Recognition of a bacterial ferredoxin-type protein by an antibody Fv

The target is a bacterial 4Fe-4S ferredoxin-type domain-containing protein, and the binder is an antibody Fv.

Target sequence: MAHVDENNPKILIDLDKCTGCLNCQLICSFTYNEVFNPDLAKIRIIRTEDDGKAARFDEDCLQCSICADYCVYGALTRVEAP

Starting design: VH: QVQLVQSGAEVKKPGSSVKVSCKASGGSISDSPTSWVRQAPGQGLEWMGWIYLYYDVENYAQKFQGRVIITADESSNTAYMELNSLKSEDTAVYYCAKEEPSEEYPFSLGPHRGFAIWGQGTMVTVSS VL: DIVLTQTPLSLPVSLGDQASISCRSSQSLVYSYGKTYLHWYLQKPGQSPKLLIYKVSDRASGVPDRFSGSGSGTDFTLKISRVEAEDLGVYFCSQGDSTLRITFGAGTKLELK

Predicted complex (target, then binder):
């Protein structure tokens, strides 16, 4: 069930394909902070206690889309421009 | 080393728009942010925004949001700043500026490392 | 946005004097892992600004040893050990933190008495 987050409408999110590997958070953190620390990323993959996964973008995400480039499972993909 | 050369001085009427160009040589315009900074006569420096063409991302100072459009063209290696709805207080020298390229952190969106590279400035005068 | 306050706004000197310029930020400038991205520029009349000091204390290429920067948190200082005629002009501090928005201080004019 694919959707977009209001803070980054350039990325289509399909959580059914997400493995929770956190590559998106790691590359996001590296791109913004020059360190691999998933807590510093603008995207967060959140495990809910009973309900699986959620994905959220921080409001200060610049929408660079590199997170989609590093998602090898297709959970994050670039929304095609019209 | 990257060099930045800007378009020439302009005289504009209030309510019109101006578009200043900034051509890079010795490096790619797309591989790091290009910022625009202005300075009114006798005043300080004021950051307007930047474009990072590699990511197709812009970031603007809140004061200029909605009035400024920063673009870049990779084929001509040129960044542009367009300021709309000009007022007399927009009379200023407009600079483009870039950080020195980083070998350790290429393509970083991270912290500002200082503007090592400046264009020569473009005087824009807004008068009736 | 982070406000940078420079003091003094004008600093009259004689050649050979030591000069000291202050930059105070409205909030701490400590970035990830304790790094601080506070920079200093000199603008001579009719010229573009030139980077002097970056990351608080690192001298930019070609900048003489008489320029030094120091500080942490909210308080930063640029010192010139022996002012020369080529050092006259307006000095600006600047910062760019994790919000990726850049701000400048208002400037300090270093001028002859």
């Amino acid at each position: 069930m694919a959707h977009v987050d209001e803070n980054n409408p350039k990325i289509l999110i399909d959580l059914d394909k997400c493995t929770g590997c956190l590559n998106c958070q790691l590359i996001c953190s590296f791109t913004y902070n020059e360190v691999f620390n998933p807590d510093l990323a603008k995207i967060r993959i959140i495990r809910t206690e009973d309900d699986g996964k959620a994905a959220r973008f921080d409001e200060d995400c610049l929408q660079c889309s590199i997170c989609a480039d590093y998602c090898v499972y297709g959970a994050l993909t670039r929304v095609e421009a019209p | 080393q990257v060099q930045l050369v800007q378009s020439g001085a302009e005289v504009k009427k209030p309510g019109s728009s101006v578009k200043v160009s900034c051509k890079a040589s010795g490096g790619s315009i797309s591989d790091s942010p290009t910022s625009w900074v202005r300075q009114a006569p006798g005043q300080g420096l004021e950051w307007m925004g930047w474009i990072y063409l590699y990511y197709d991302v812009e970031n603007y100072a809140q004061k200029f949001q909605g009035r400024v459009i920063i673009t870049a063209d990779e084929s001509s290696n040129t960044a542009y700043m367009e300021l709309n709805s000009l007022k007399s207080e927009d009379t200023a020298v407009y600079y483009c500026a870039k950080e020195e390229p980083s070998e350790e952190y290429p393509f970083s969106l991270g912290p500002h490392r200082g503007f090592a590279i400046w264009g020569q400035g473009t005087m824009v005068t807004v008068s009736s | 946005d982070i406000v940078l306050t420079q003091t003094p706004l004008s600093l009259p000197v004689s050649l050979g004097d030591q000069a000291s310029i202050s930059c105070r930020s409205s909030q701490s400038l400590v970035y990830s892992y304790g790094k601080t991205y506070l920079h200093w520029y000199l603008q001579k009349p009719g010229q573009s600004p030139k980077l002097l000091i970056y990351k608080v204390s690192d001298r930019a290429s070609g900048v003489p040893d008489r320029f030094s920067g120091s500080g942490s948190g909210t308080d930063f200082t640029l010192k010139i050990s022996r002012v020369e005629a080529e050092d006259l002009g307006v000095y600006f501090c600047s910062q760019g933190d994790s919000t990726l928005r850049i701000t400048f201080g208002a400037g300090t004019k270093l001028e002859l008495k």

Every structure and outcome here comes from computation, and none from an experiment. Binder residues carry H: or L: for the heavy or light chain, and target residues have no prefix. Numbering is sequential along each chain.

The starting design meets two main patches. At one, H:Trp50, H:Tyr55 and H:Val57 of CDR-H2 cover Leu62, Cys64 and Ile66, while H:Asp56 makes a backbone hydrogen bond to Lys10. At the other, CDR-H3 lies along the helical stretch from Phe30 to Asn33, bonding to the Thr31 backbone and surrounding the next loop residue, Glu34, with H:Tyr105, H:Ser108 and H:Arg113. CDR-L1 reaches Tyr32 and Val35, and L:Leu100 of CDR-L3 spans Tyr32 and Leu62.

Trial 1. H:S108Y + H:L109G + L:Y33F replaces a serine hydrogen-bonded to Thr31 and Glu34, a leucine lying against Thr31, Tyr32 and Cys64, and a tyrosine touching Val35. When you put these edits into the binder, predicted affinity falls sharply. No reliable pose emerges. Plausibly, glycine strips away nonpolar contact while tyrosine disrupts the serine's bonds.

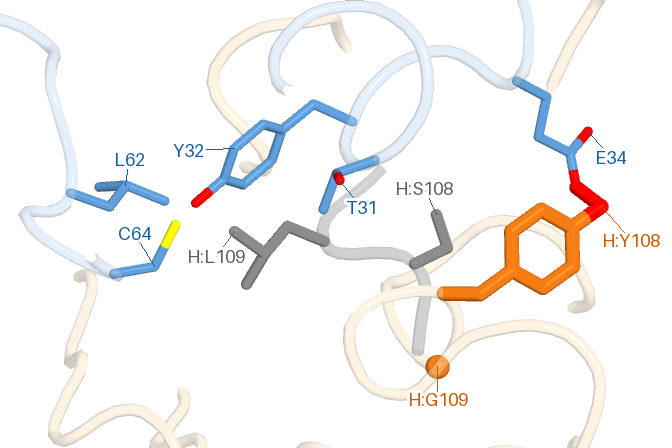
H:S108Y + H:L109G near Thr31, Tyr32, Glu34 and Cys64, with old side chains gray, new ones orange and target residues blue. Throughout, dashed lines are the polar contacts of just the one model drawn; the text follows the consensus of the predictions, so the two can differ.

Trial 2. H:Y105F + L:Y31W changes one tyrosine resting on Phe30 and Glu34 and another, in CDR-L1, bonded to the Tyr32 backbone. As a result, predicted affinity is essentially neither gained nor lost, and the edits are set aside. H:Phe105 keeps both contacts, suggesting that the hydroxyl there is dispensable. L:Trp31 trades the hydrogen bond for contact with Asn33.

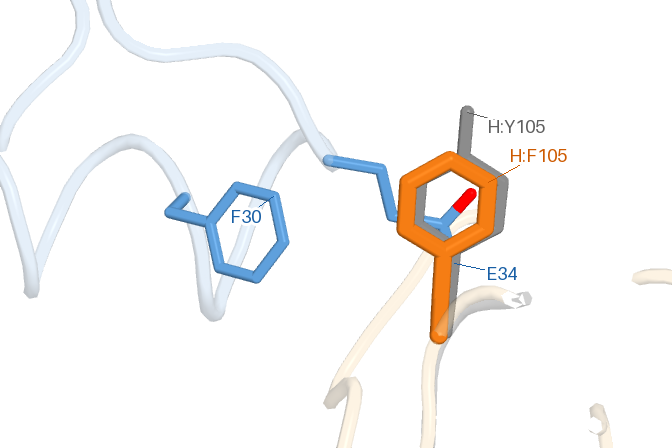
H:Y105F beside Phe30 and Glu34.

Trial 3. H:Y54K + H:P111L + L:D97L alters a CDR-H3 proline that grazes Tyr32 and Glu34, plus CDR-H2 and CDR-L3 residues without steady contacts. This set is predicted to underperform the current lead. None of the new side chains settles on the target. H:Asp56 gains a salt bridge to Lys10 and H:His112 meets Glu34, but H:Ser108 loses its bond to Thr31, perhaps through a shift in the loop.

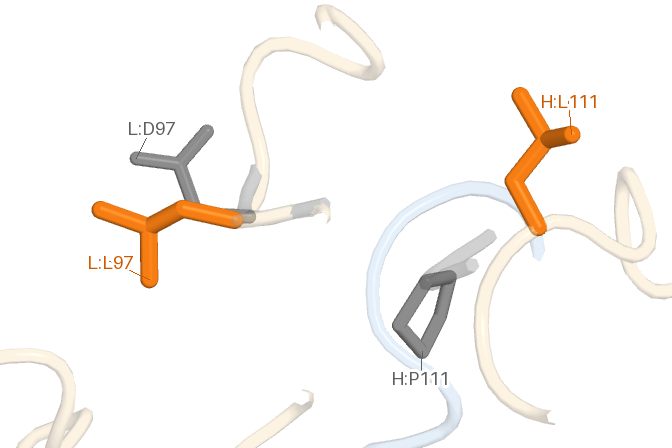
H:P111L + L:D97L, with the old binder laid onto the new pose and no target residue close enough to draw.

Trial 4. H:Y105E + L:Y33D puts acids in place of the rings that touch Phe30, Glu34 and Val35. This variant is expected to bind less tightly than the current lead. H:Glu105 loses Phe30 and sits near the like charge of Glu34, while L:Asp33 finds no partner. Repulsion and lost packing are the likely costs.

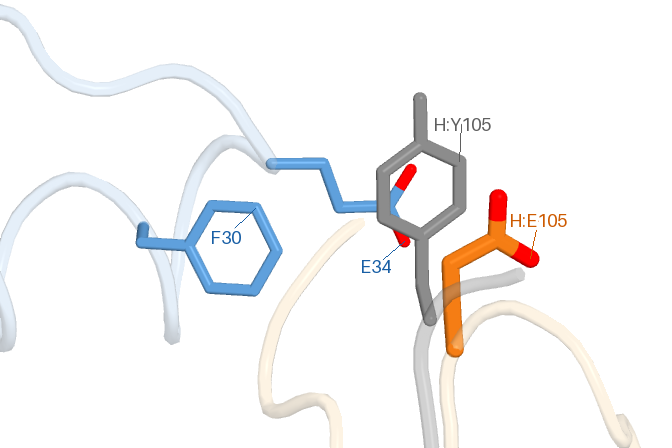
H:Y105E beside Phe30 and Glu34.

Trial 5. L:S32P + L:L100I changes a CDR-L1 serine on the fringe of Asn33 and Leu40, and the leucine spanning Tyr32 and Leu62. With these edits in the binder, predicted affinity roughly holds, and the current lead stays. L:Pro32 settles against Leu40, whereas L:Ile100 only brushes Asp60 and Leu62. The gain and loss may cancel.

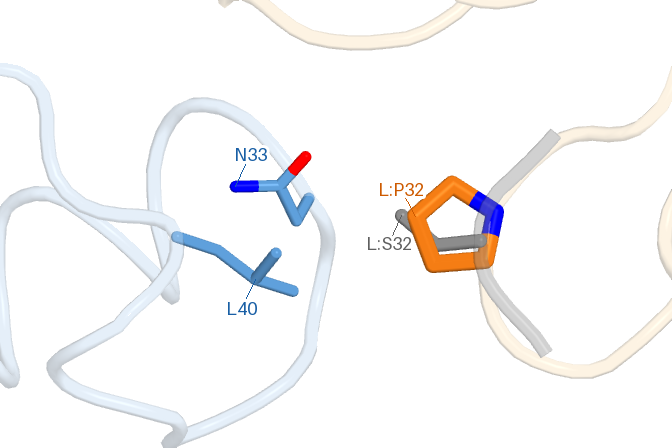
L:S32P beside Asn33 and Leu40.

Trial 6. H:V57W + H:F107Q + L:S98Q replaces the valine covering Leu62 and Cys64, along with CDR-H3 and CDR-L3 residues that skim Thr31 and Lys42, respectively. As a result, much predicted affinity is lost. The complex cannot be placed with confidence. Tryptophan may be too large for the valine's site, though its effect is not isolated.

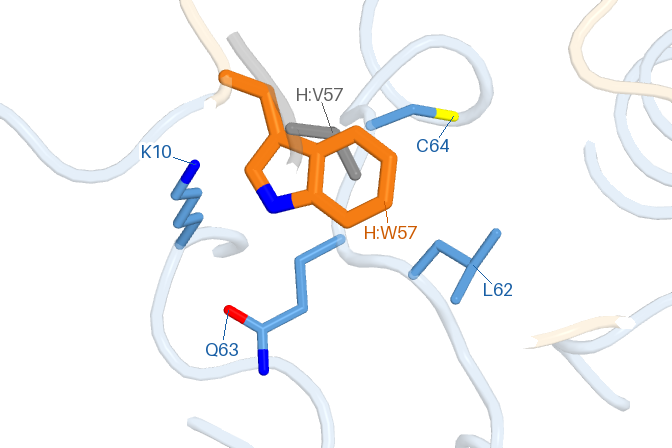
H:V57W near Lys10, Leu62, Gln63 and Cys64.

Trial 7. H:Y55V + H:N59Y changes two CDR-H2 residues, a tyrosine against Cys64 and Ile66 and an asparagine just reaching Leu62. The pair is predicted to underperform the current lead. H:Val55 keeps both partners and H:Tyr59 leans on Leu62, although H:Ser108 loses its packing against Glu34. The contacts do not clearly explain the result.

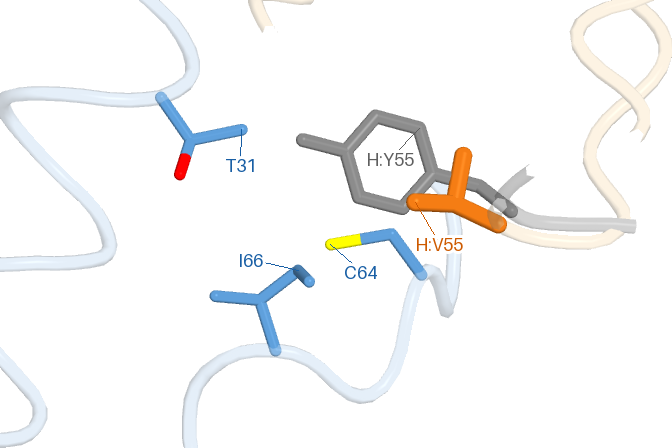
H:Y55V near Thr31, Cys64 and Ile66.

Trial 8. H:S108Y + H:G110F + L:S98R enlarges the serine bonded to Thr31 and Glu34, a CDR-H3 glycine bonded backbone to backbone with Thr31, and the serine near Lys42. The variant is expected to bind less tightly than the current lead. H:Tyr108 lies against Phe30 and Glu34, but both heavy-chain positions lose their hydrogen bonds, and H:Arg113 loses its salt bridge to Glu34. The added rings probably crowd a closely fitted loop.

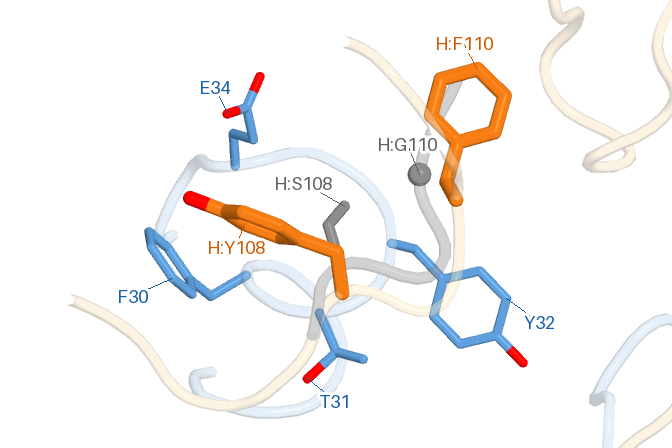
H:S108Y + H:G110F near Phe30, Thr31, Tyr32 and Glu34.

Trial 9. H:Y55P + H:G110A + H:P111L replaces the tyrosine on Cys64 and Ile66, the glycine bonded to Thr31, and the proline grazing Tyr32 and Glu34. When these edits enter the binder, predicted affinity falls. H:Pro55 retains only Cys64, and H:Ala110 touches Glu34 but gives up the Thr31 bond. That bond may need a backbone shape that glycine adopts most easily.

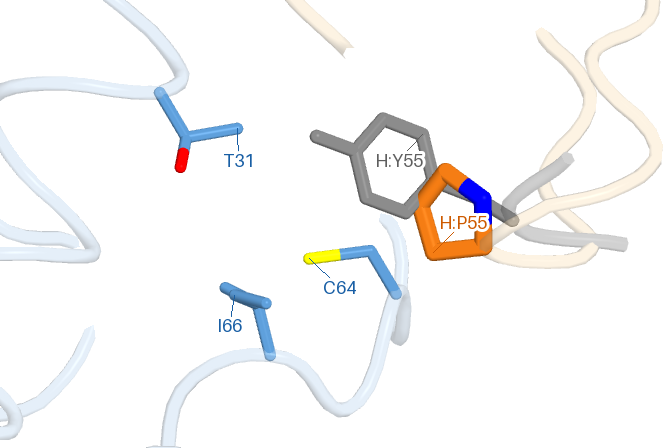
H:Y55P near Thr31, Cys64 and Ile66.

Trial 10. H:P111L + H:H112Y changes the same lightly engaged proline and its CDR-H3 neighbor, a histidine without lasting target contact. As a result, predicted affinity is gained, and this design becomes the current lead. H:Tyr112 hydrogen-bonds to the Tyr32 backbone and rests against Glu34, while L:Tyr33 gains a bond to Asn37. Tyrosine's longer reach is a plausible cause, although H:Leu111, which stays off the target, may help shape the loop.

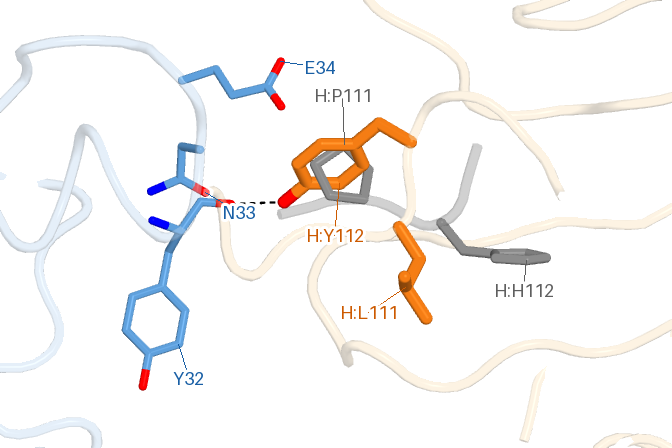
H:P111L + H:H112Y near Tyr32, Asn33 and Glu34.

Trial 11. H:Y105N + H:R113Y replaces the ring on Phe30 and Glu34 and the arginine salt-bridged to Glu34. The set is predicted to fall far below the current lead. H:Asn105 keeps only Phe30, and H:Ser108 loses its bond to Glu34. H:Tyr113 and L:Tyr37 now hydrogen-bond to that carboxylate, but neutral donors seem a poor substitute for a positive charge.

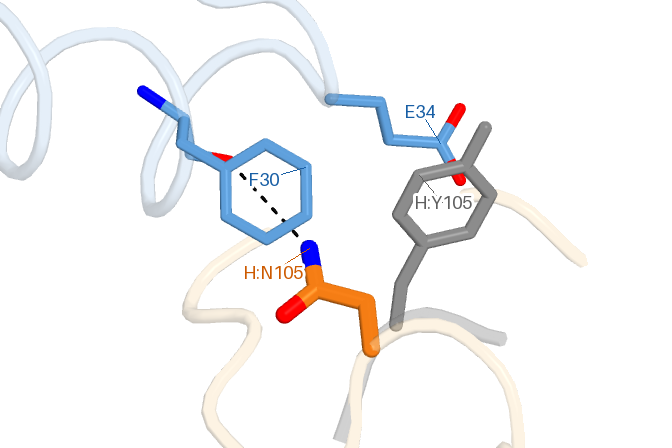
H:Y105N beside Phe30 and Glu34.

Trial 12. H:S108N + L:L100F changes the serine bonded to Glu34 and the leucine touching Tyr32 and Leu62. This variant is expected to bind less tightly than the current lead. H:Asn108 bonds to the Thr31 backbone instead of Glu34, and L:Phe100 makes no steady contact. Losing a donor to the carboxylate may account for part of the decline.

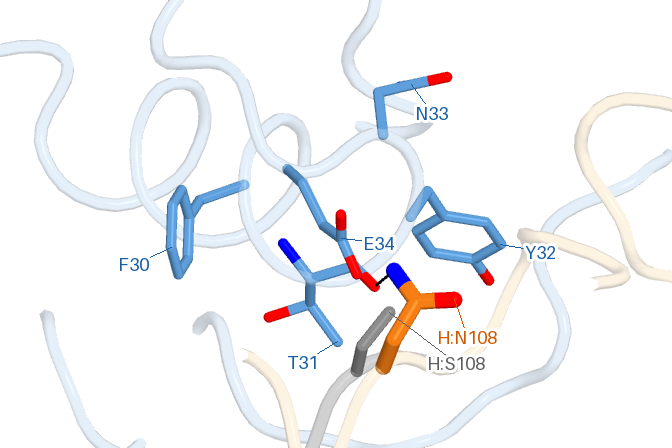
H:S108N beside the stretch from Phe30 to Glu34.

Trial 13. H:Y112V + L:Y33R + L:L100R replaces the tyrosine engaging Tyr32 and Glu34, the tyrosine against Val35, Asn37 and Leu40, and the leucine on Tyr32 and Leu62. When you make these edits, predicted affinity roughly holds, and the current lead is retained. H:Val112 keeps only Glu34, and neither arginine engages the target. A new salt bridge from L:Lys55 to Glu34 may compensate, but the like-charged H:Glu99 also approaches Glu34, so the explanation is incomplete.

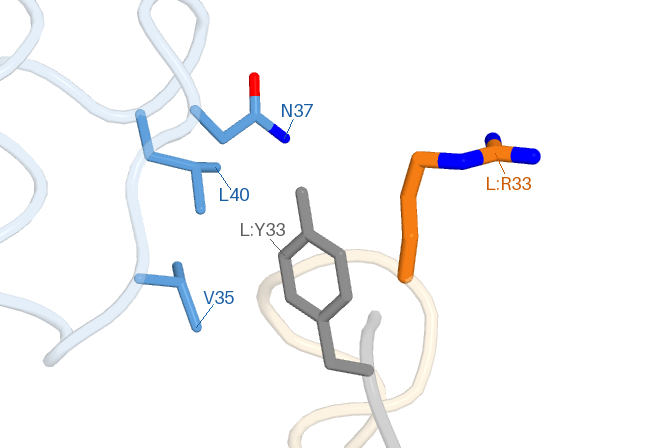
L:Y33R near Val35, Asn37 and Leu40.

Trial 14. H:W50R + H:D56E + H:L109K alters the tryptophan on Leu62, the aspartate bonded to Lys10, and the leucine nestled among Thr31, Tyr32, Leu62 and Cys64. The result is a large loss of predicted affinity. No dependable pose is found, but two new positive charges probably suit this largely nonpolar surface badly, since burying them means shedding bound water.

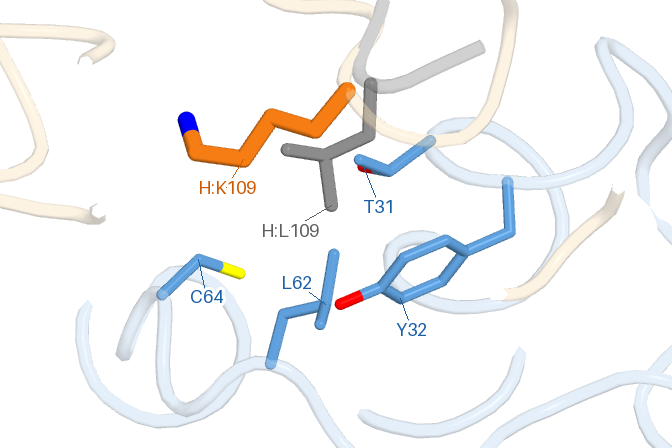
H:L109K near Thr31, Tyr32, Leu62 and Cys64.

Trial 15. H:N59V + L:Y33H + L:L100F replaces the asparagine at the edge of Leu62, the tyrosine on Val35, Asn37 and Leu40, and the leucine on Tyr32 and Leu62. The set is predicted to outperform the current lead and takes its place. H:Val59 and L:Phe100 both press against Leu62, L:His33 keeps only Val35, and H:Tyr112 adds contact with Asn33. Better burial of Leu62 is a likely reason. L:L100F also appears in the unfavorable trial 12, so any benefit from it may depend on its companions.

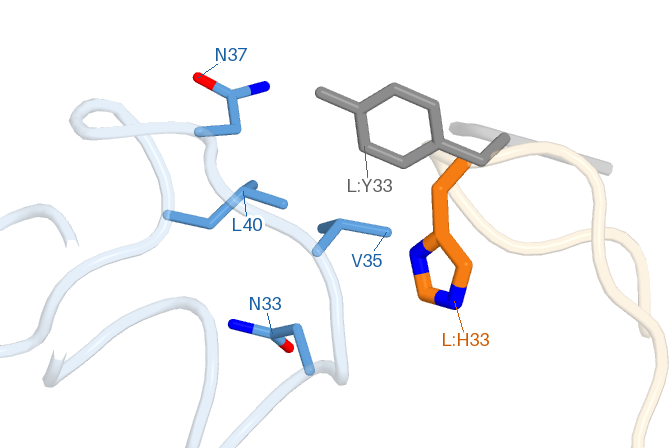
L:Y33H near Asn33, Val35, Asn37 and Leu40.

Trial 16. H:F107M + H:S108G changes the phenylalanine skimming Thr31 and the serine bonded to Glu34. The variant is expected to bind far less tightly than the current lead. Both new residues merely brush Thr31. Glycine has no hydroxyl to offer Glu34 and may also loosen the loop, though the methionine could share responsibility.

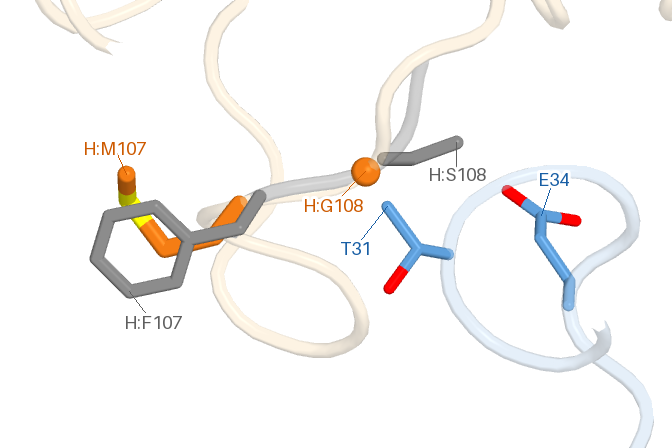
H:F107M + H:S108G near Thr31 and Glu34.

Trial 17. H:Y112W + L:F100A replaces the tyrosine lying along Tyr32, Asn33 and Glu34, and the phenylalanine on Leu62. With these edits in place, predicted affinity falls. Neither new residue holds a contact, H:Val59 leaves Leu62, and H:Ser108 switches its bond from Glu34 to Thr31. Alanine is probably too short to reach Leu62, and tryptophan may fit the tyrosine's site poorly.

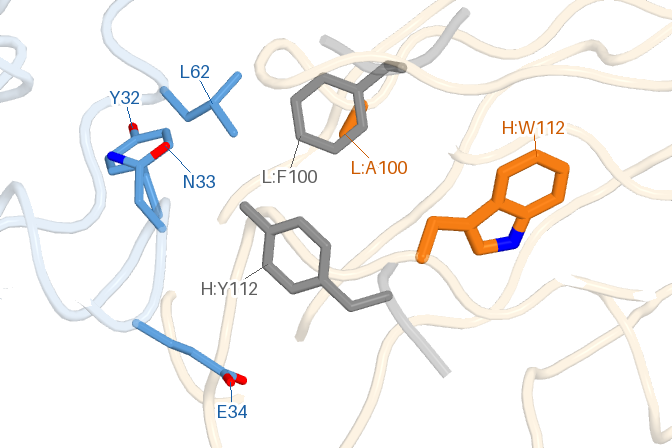
H:Y112W + L:F100A near Tyr32, Asn33, Glu34 and Leu62.

Trial 18. H:Y55F + H:Y105W + L:S32T changes the tyrosine on Cys64 and Ile66, the tyrosine on Phe30 and Glu34, and a serine just reaching Leu40. As a result, much predicted affinity is lost. H:Phe55 keeps its partners and adds Thr31, and L:Thr32 remains peripheral. H:Trp105 leaves both of its partners and only grazes Tyr70, which suggests that the larger ring does not fit.

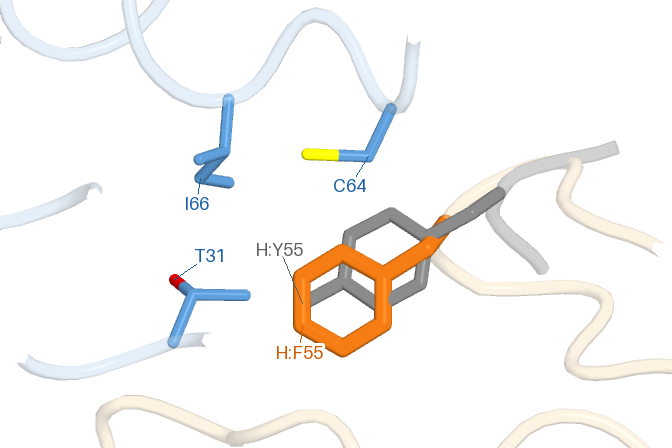
H:Y55F near Thr31, Cys64 and Ile66.

The best design comes from trial 15 and carries H:N59V + H:P111L + H:H112Y + L:Y33H + L:L100F. It is predicted to bind far better than the starting design, with moderate confidence in the modelled interface.

Final design: VH: QVQLVQSGAEVKKPGSSVKVSCKASGGSISDSPTSWVRQAPGQGLEWMGWIYLYYDVEVYAQKFQGRVIITADESSNTAYMELNSLKSEDTAVYYCAKEEPSEEYPFSLGLYRGFAIWGQGTMVTVSS VL: DIVLTQTPLSLPVSLGDQASISCRSSQSLVYSHGKTYLHWYLQKPGQSPKLLIYKVSDRASGVPDRFSGSGSGTDFTLKISRVEAEDLGVYFCSQGDSTFRITFGAGTKLELK

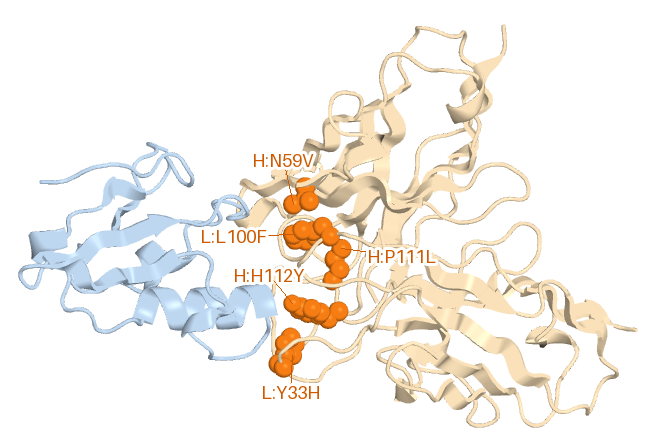
The whole final complex, with the target pale blue, the binder pale orange and side chains that differ from the start as orange spheres.

Because every trial combines edits, preferences at single positions remain inferences. Around Leu62, Cys64 and Ile66, the predictions favor a nonpolar cover: aromatic H:Trp50, H:Tyr55 and L:Phe100, compact H:Val57 and H:Val59, and H:Leu109 linking this patch to the helix. Around Glu34, they favor a positive charge from H:Arg113, a small hydrogen-bond donor from H:Ser108, and the single ring of H:Tyr105 or a phenylalanine against Phe30. H:Tyr112 adds a bond to the Tyr32 backbone, although one variant does about as well without it.

The light-chain contacts appear more tolerant of change. The predictions disfavor designs that put charge on the heavy chain's nonpolar contacts, replace H:Tyr105 with an acid, enlarge H:Gly110, give up H:Ser108, H:Leu109 or H:Arg113, or substitute tryptophan for H:Val57, H:Tyr105 or H:Tyr112.